Scientist: The target is a BadM/Rrf2 family transcriptional regulator from Maribacter: MEMLSNASKYAINAVLFLALDAHKDRKIGVKEIAAGIDVPVAFLAKLLQNLSRKGVVSSTKGPNGGFYLTEENRLQKLLVVIDHIDGLSKLKECVLGLSSCNSEKPCPMHTLVQPLRKKFLYELSNNSISAFAEKVQKGETFLNY

The starting minibinder is: DDEFAEFDNLDDVDDDELGRRFNRAFDRGEGPYRLTPRQERRLNRFWARIFRRLGLDFLIPFL

Structure prediction before any mutation:
Amino acid sequence: MEMLSNASKYAINAVLFLALDAHKDRKIGVKEIAAGIDVPVAFLAKLLQNLSRKGVVSSTKGPNGGFYLTEENRLQKLLVVIDHIDGLSKLKECVLGLSSCNSEKPCPMHTLVQPLRKKFLYELSNNSISAFAEKVQKGETFLNY
Amino acid sequence: DDEFAEFDNLDDVDDDELGRRFNRAFDRGEGPYRLTPRQERRLNRFWARIFRRLGLDFLIPFL
Repeated sequence: MEMLSNASKYAINAVLFLALDAHKDRKIGVKEIAAGIDVPVAFLAKLLQNLSRKGVVSSTKGPNGGFYLTEENRLQKLLVVIDHIDGLSKLKECVLGLSSCNSEKPCPMHTLVQPLRKKFLYELSNNSISAFAEKVQKGETFLNY
Repeated sequence: DDEFAEFDNLDDVDDDELGRRFNRAFDRGEGPYRLTPRQERRLNRFWARIFRRLGLDFLIPFL
């Protein structure tokens, strides 16, 4: 009963990590990103390849290669990133995991959490990668775990 | 056994096959796709910080 899969959480963590400093002139390799967000390298490599194929991030092969974000990448909404990984169904399902709970037959928690879930969906829909990075960073070490 | 060998040739594998391999490995907890409990706790603590910054503290138990 999780609103985001671990894959989606790491996808967002990876793009936020890249948003800090990764540009065409400062590409970051998969091993460095994996160390920064504390994830197995092979998992991250596949995740970033998929995101690159969807146009979420950019990459260059070779000895000076790596991952980075263009201005177009940085303007993409976070909801799009999640949609590429998991689709959006988890964000709409009952937080208690009850198959009988929905907007027509709400469980006790539905009324309490639905407004906050809508707020989260709004944040994901209306914040680009770069805007969200700025919103959550606010003078702190951004991705220190 | 080099668990990373399959991924050294990602450009040779179509998107549908990559998706299926990813999902199977993740579901089975195989090789490099398995998170340690420590990694999972760190991931969830980071996301709890995000939710607190967004004013979504009540949702943290559902992450």

All structures and binding outcomes here are predicted rather than measured.

What does P32W/F62A do?

Colleague: The modelled interaction gets far weaker. The binder's Pro32 lay against the target's Ala42, and its Phe62 against Met109 and Val113. The variant has no reliable placement, so added bulk or lost hydrophobic contact could be responsible. The starting sequence remains the working design.

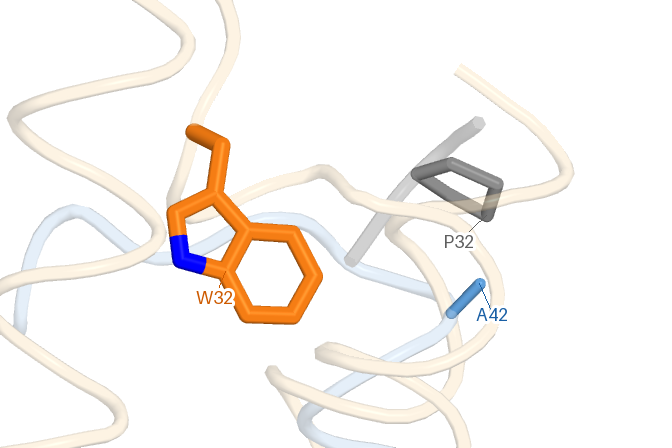
P32W overlaid on the earlier pose by target Ala42, with the old side chain gray, the new orange and target residues blue. The close-ups each come from a single predicted structure, whose polar contacts are dashed; only those that persist from model to model count as bonds in the text.

Scientist: And D8F?

Colleague: The modelled interaction holds level. The binder's Asp8 had no stable partner, while Phe8 reaches the target's Lys61. Binder Phe62 loses target Met109, which may offset that. The substitution is not kept.

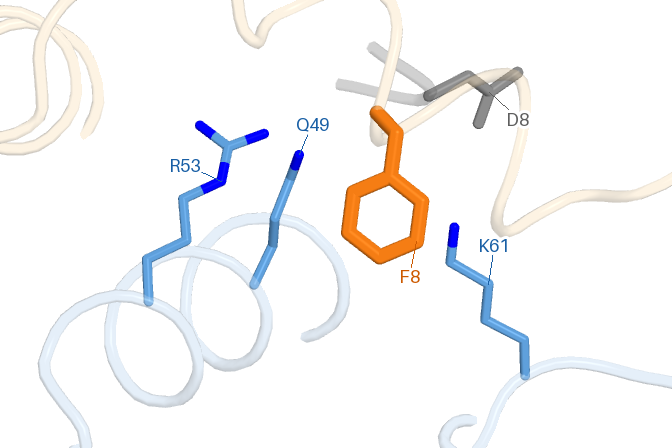
D8F near target Gln49, Arg53 and Lys61, with the old binder overlaid on the new pose.

Scientist: What about L10F/L63V?

Colleague: Predicted binding hardly changes. Binder position 10 loses its backbone hydrogen bond to target Arg53, while Val63 makes one to target Lys9, which Leu63 only grazed. It may be an even trade, and the working design stands.

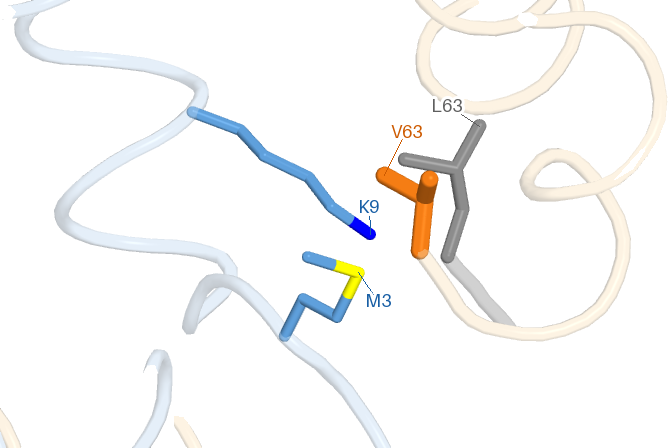
L63V beside target Met3 and Lys9.

Scientist: Next is V13D/R53Q.

Colleague: The modelled interaction stays about the same. Binder position 13 loses its backbone hydrogen bond to the target's Arg53. The binder's own Arg53 gives up target Val136 and a salt bridge with Glu140, and Gln53 bonds to the target's Lys135 backbone instead. That bridge seems dispensable here, but neither substitution is kept.

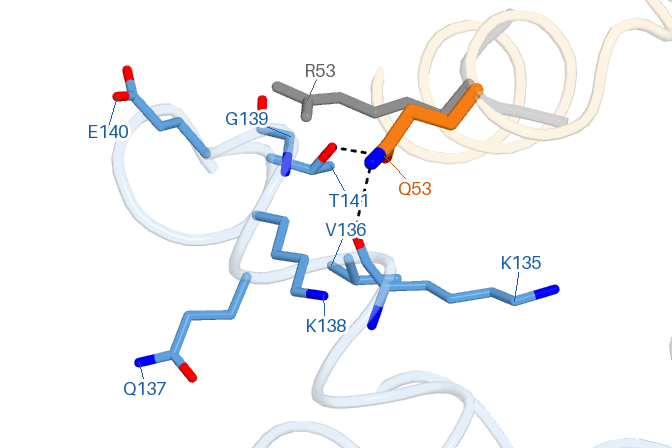
R53Q alongside target residues Lys135 to Thr141.

Scientist: How does E40R fare?

Colleague: It strengthens the modelled interaction and joins the working design. Old and new side chains in the binder's third helix both just brush target Asn6, so the contacts don't explain the gain.

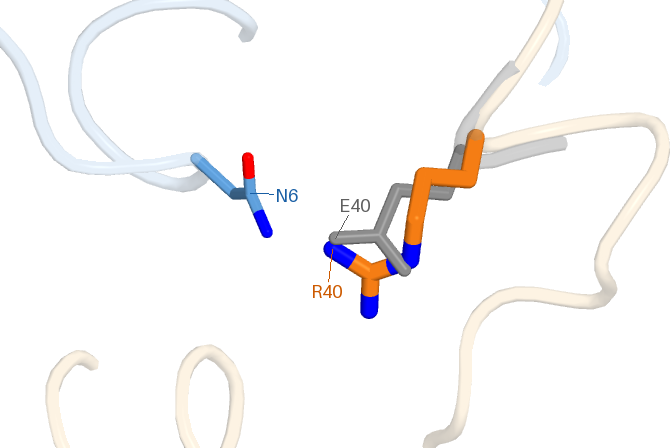
E40R near target Asn6.

Scientist: And D15N/L35Q?

Colleague: The modelled interaction gets stronger, and both are carried forward. The binder's Leu35 rested on target Tyr10 and Pro40. Gln35 stays against Tyr10 and hydrogen-bonds to it and Asn6, so an amide plausibly suits this partly polar patch. Binder Asn15 merely skims target Arg53, where Asp15 had no lasting contact, but their contributions can't be separated.

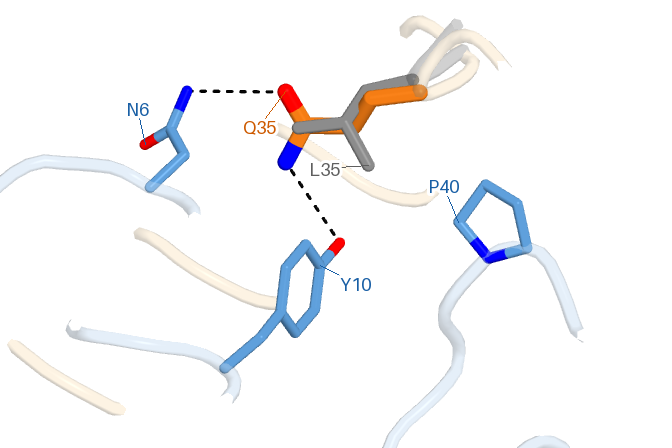
L35Q among target Asn6, Tyr10 and Pro40.

Scientist: What happens with G19F/L63I?

Colleague: Predicted binding weakens sharply, so both are dropped. The binder's Gly19 had no regular partner, and its Leu63 leaned on target Lys9. A ring replacing glycine could crowd the second helix, but no dependable pose emerges to check that.

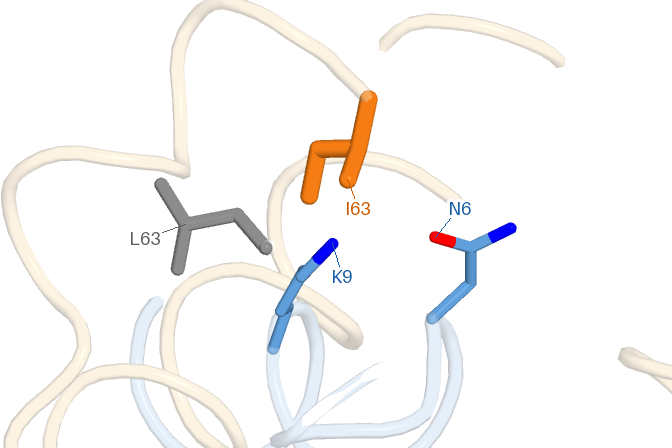
L63I overlaid on the earlier pose near target Asn6 and Lys9.

Scientist: And G19F/N23V?

Colleague: The modelled interaction is much weaker, and the working design stays. The binder's Asn23 sat against target Ala7 and Ile85, and the variant's placement is uncertain. Sharing Phe19 with the previous variant suggests that the ring fits poorly in this sequence.

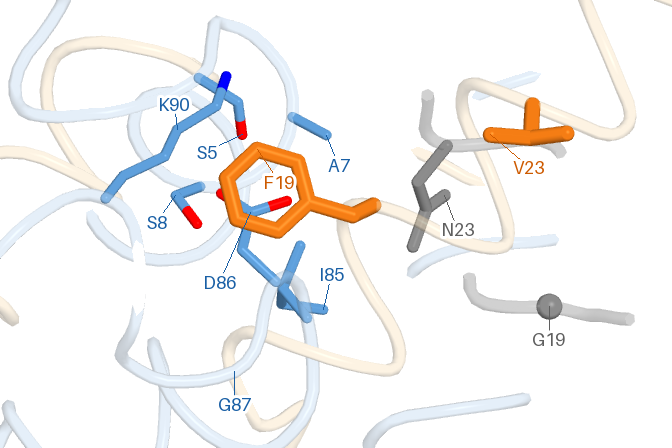
G19F/N23V overlaid on the earlier pose near target Ala7, Ile85 and Asp86.

Scientist: What about E3D/F22R?

Colleague: This pair makes the modelled interaction stronger and is adopted. Neither acid at binder position 3 holds a contact. Binder Arg22 lies against target Phe43 and Lys46 as Phe22 did, presumably using its long hydrocarbon stem. The contacts leave the gain unexplained.

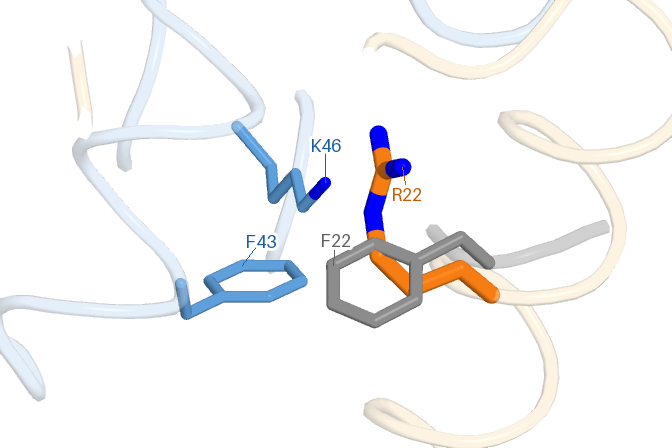
F22R against target Phe43 and Lys46.

Scientist: What does D8F do in this background?

Colleague: It leaves the modelled interaction much as it was. Unlike the unengaged Asp8, binder Phe8 meets target Ser59, Lys61 and Phe67, and binder Asp3 gains a salt bridge with target Lys31. These extra contacts bring no evident benefit, so Asp8 stays.

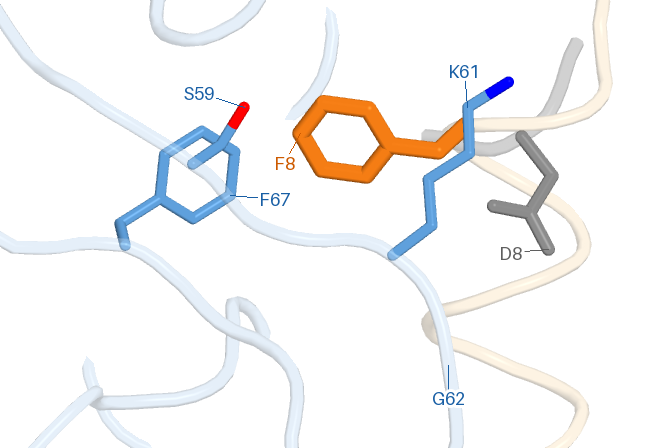
D8F by target Ser59, Lys61, Gly62 and Phe67.

Scientist: And R22F/L63I?

Colleague: The modelled interaction gets weaker, and neither is kept. Binder Phe22 touches the same target Phe43 and Lys46 as arginine. Binder Ile63 brushes target Glu2 and Met3 as well as Lys9, which leucine already grazed. Nothing there clearly accounts for the loss.

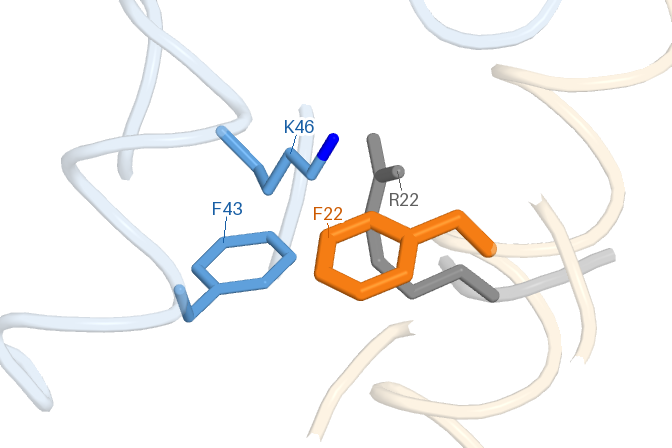
R22F beside target Phe43 and Lys46.

Scientist: How about V13D/R22F?

Colleague: Again the modelled interaction weakens, leaving the working design unchanged. Binder position 13 has no firm contact either way, and position 22 keeps its partners. Both variants restoring Phe22 lose ground, which points to a preference for arginine, though it is never changed alone.

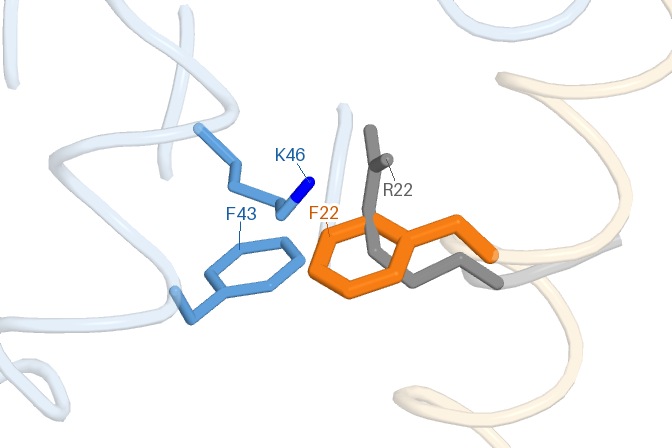
R22F with target Phe43 and Lys46.

Scientist: Next, F4M/D27Y.

Colleague: A far weaker modelled interaction rules this pair out. The binder's Asp27 sat against target Ser5 and Asn6, hydrogen-bonding to the Asn6 backbone, whereas Tyr27 only skims target Lys46. Binder Met4 finds target Lys61, where Phe4 had no stable partner. The binder shifts, losing Arg22's contacts and the salt bridge from its Asp16 to target Lys54.

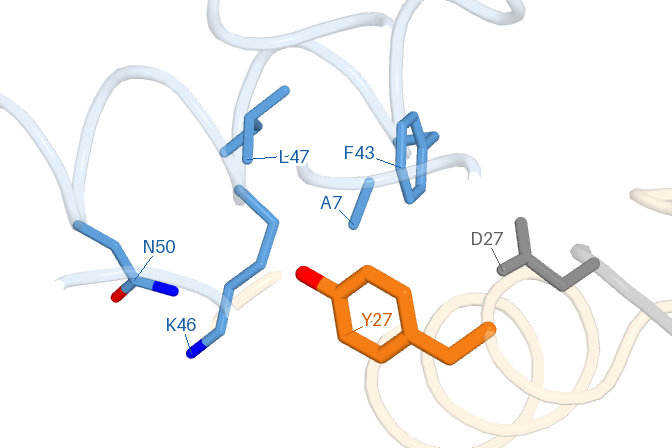
D27Y near target Ala7, Phe43 and Lys46, with the old binder overlaid on the new pose.

Scientist: And D27Y/R42K?

Colleague: Predicted binding falls steeply, so neither is retained. Binder Tyr27 just grazes target Ser5, and the pose shifts with the same losses at Asp16 and Arg22. Binder Lys42 touches target Asp38 and Tyr145 but lacks arginine's salt bridge to Asp38. Tyr27 is the shared suspect, probably too bulky for a site where aspartate accepts a backbone hydrogen bond.

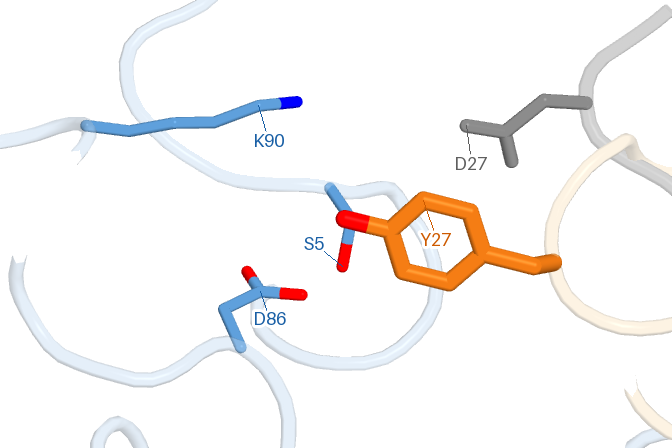
D27Y near target Ser5, Asp86 and Lys90, with the old binder overlaid on the new pose.

Scientist: What does G19F/N23V do in the current working design?

Colleague: Now the modelled interaction gets stronger, and both are carried forward. Where glycine made no steady contact, binder Phe19 settles against target Leu47, Asn50 and Ile85. Binder Val23 keeps Asn23's contact with target Ala7 and adds Ile85 and Asp86. Both plausibly cover a largely hydrophobic patch.

Only E3D/F22R distinguishes this from the earlier attempt. Binder Arg22 loses target Phe43 here, so perhaps this flexible side chain makes room for Phe19 in a way that Phe22 could not.

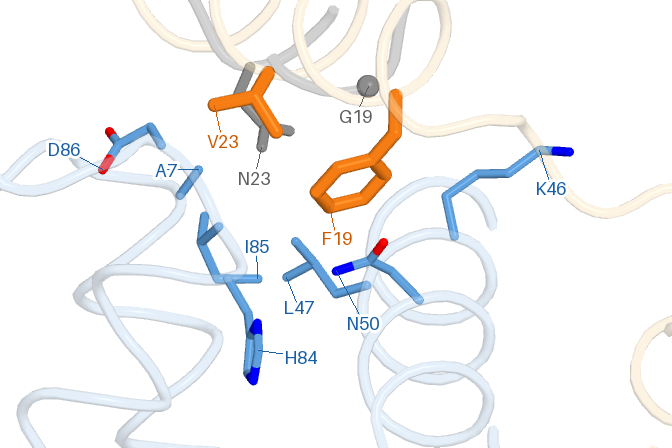
G19F/N23V by target Ala7, Leu47, Asn50, Ile85 and Asp86.

Scientist: What about L63W?

Colleague: It weakens the modelled interaction, so leucine stays. Binder Trp63 adds target Met3, Leu4 and Phe120 to the existing Lys9 contact. However, binder Phe62 loses target Val113 and binder Asp8 loses target Lys61, so the large ring may disturb packing that matters more.

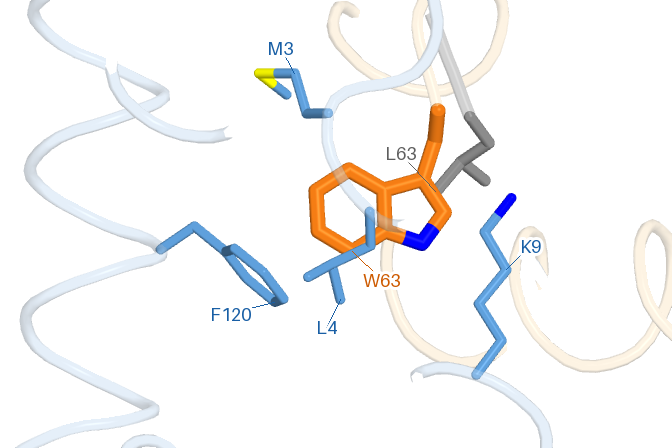
L63W among target Met3, Leu4, Lys9 and Phe120.

Scientist: And I50V?

Colleague: The modelled interaction is essentially unchanged. Binder Val50 touches target Phe132 and Val136 just as isoleucine does, suggesting that the extra carbon matters little. Ile50 is retained.

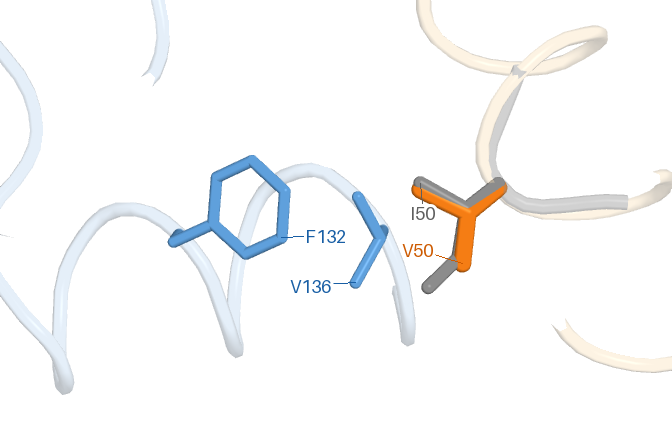
I50V against target Phe132 and Val136.

Scientist: Which design comes out best overall?

Colleague: The one carrying E3D/D15N/G19F/F22R/N23V/L35Q/E40R, with a far stronger modelled interaction than the start: DDDFAEFDNLDDVDNDELFRRRVRAFDRGEGPYRQTPRQRRRLNRFWARIFRRLGLDFLIPFL

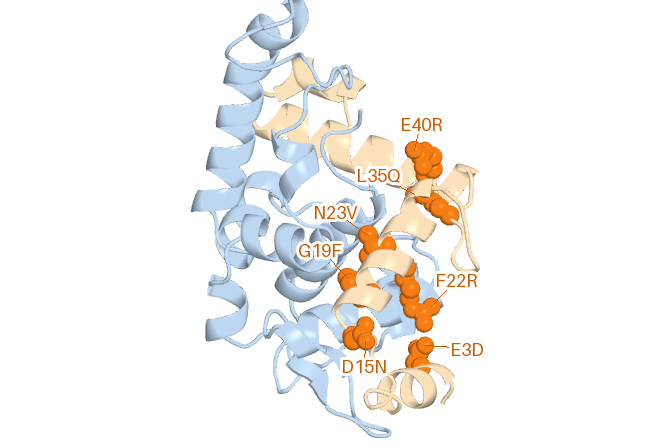
The final complex, with the target pale blue, the binder pale orange and side chains differing from the start as orange spheres.

Scientist: So what does this target want from a binder?

Colleague: The predictions favor hydrophobic side chains in two regions. Binder Phe19, Val23 and Phe26 cover target Leu47, Ile85, Ala7 and Phe43, with Arg22 apparently the better neighbour for them. Binder Trp47, Ile50, Phe51, Leu54, Leu56, Phe58 and Phe62 cover the surface around target Met109, Val113, Leu116, Phe120 and Phe132, though most of these go untested.

Between them, the predictions favor hydrogen-bonding side chains: binder Asp27 by target Ser5 and Asn6, and Gln35 by Asn6 and Tyr10. Salt bridges line the edges, including binder Asp16 to target Lys54 and binder Arg42 to target Asp38. Binder Arg40 helps for no visible reason.

The predictions argue against tyrosine at binder position 27, tryptophan at 63, the P32W/F62A pair, and Phe19 alongside Phe22. Extra contacts alone are a poor guide, because a side chain's value can depend on its neighbours.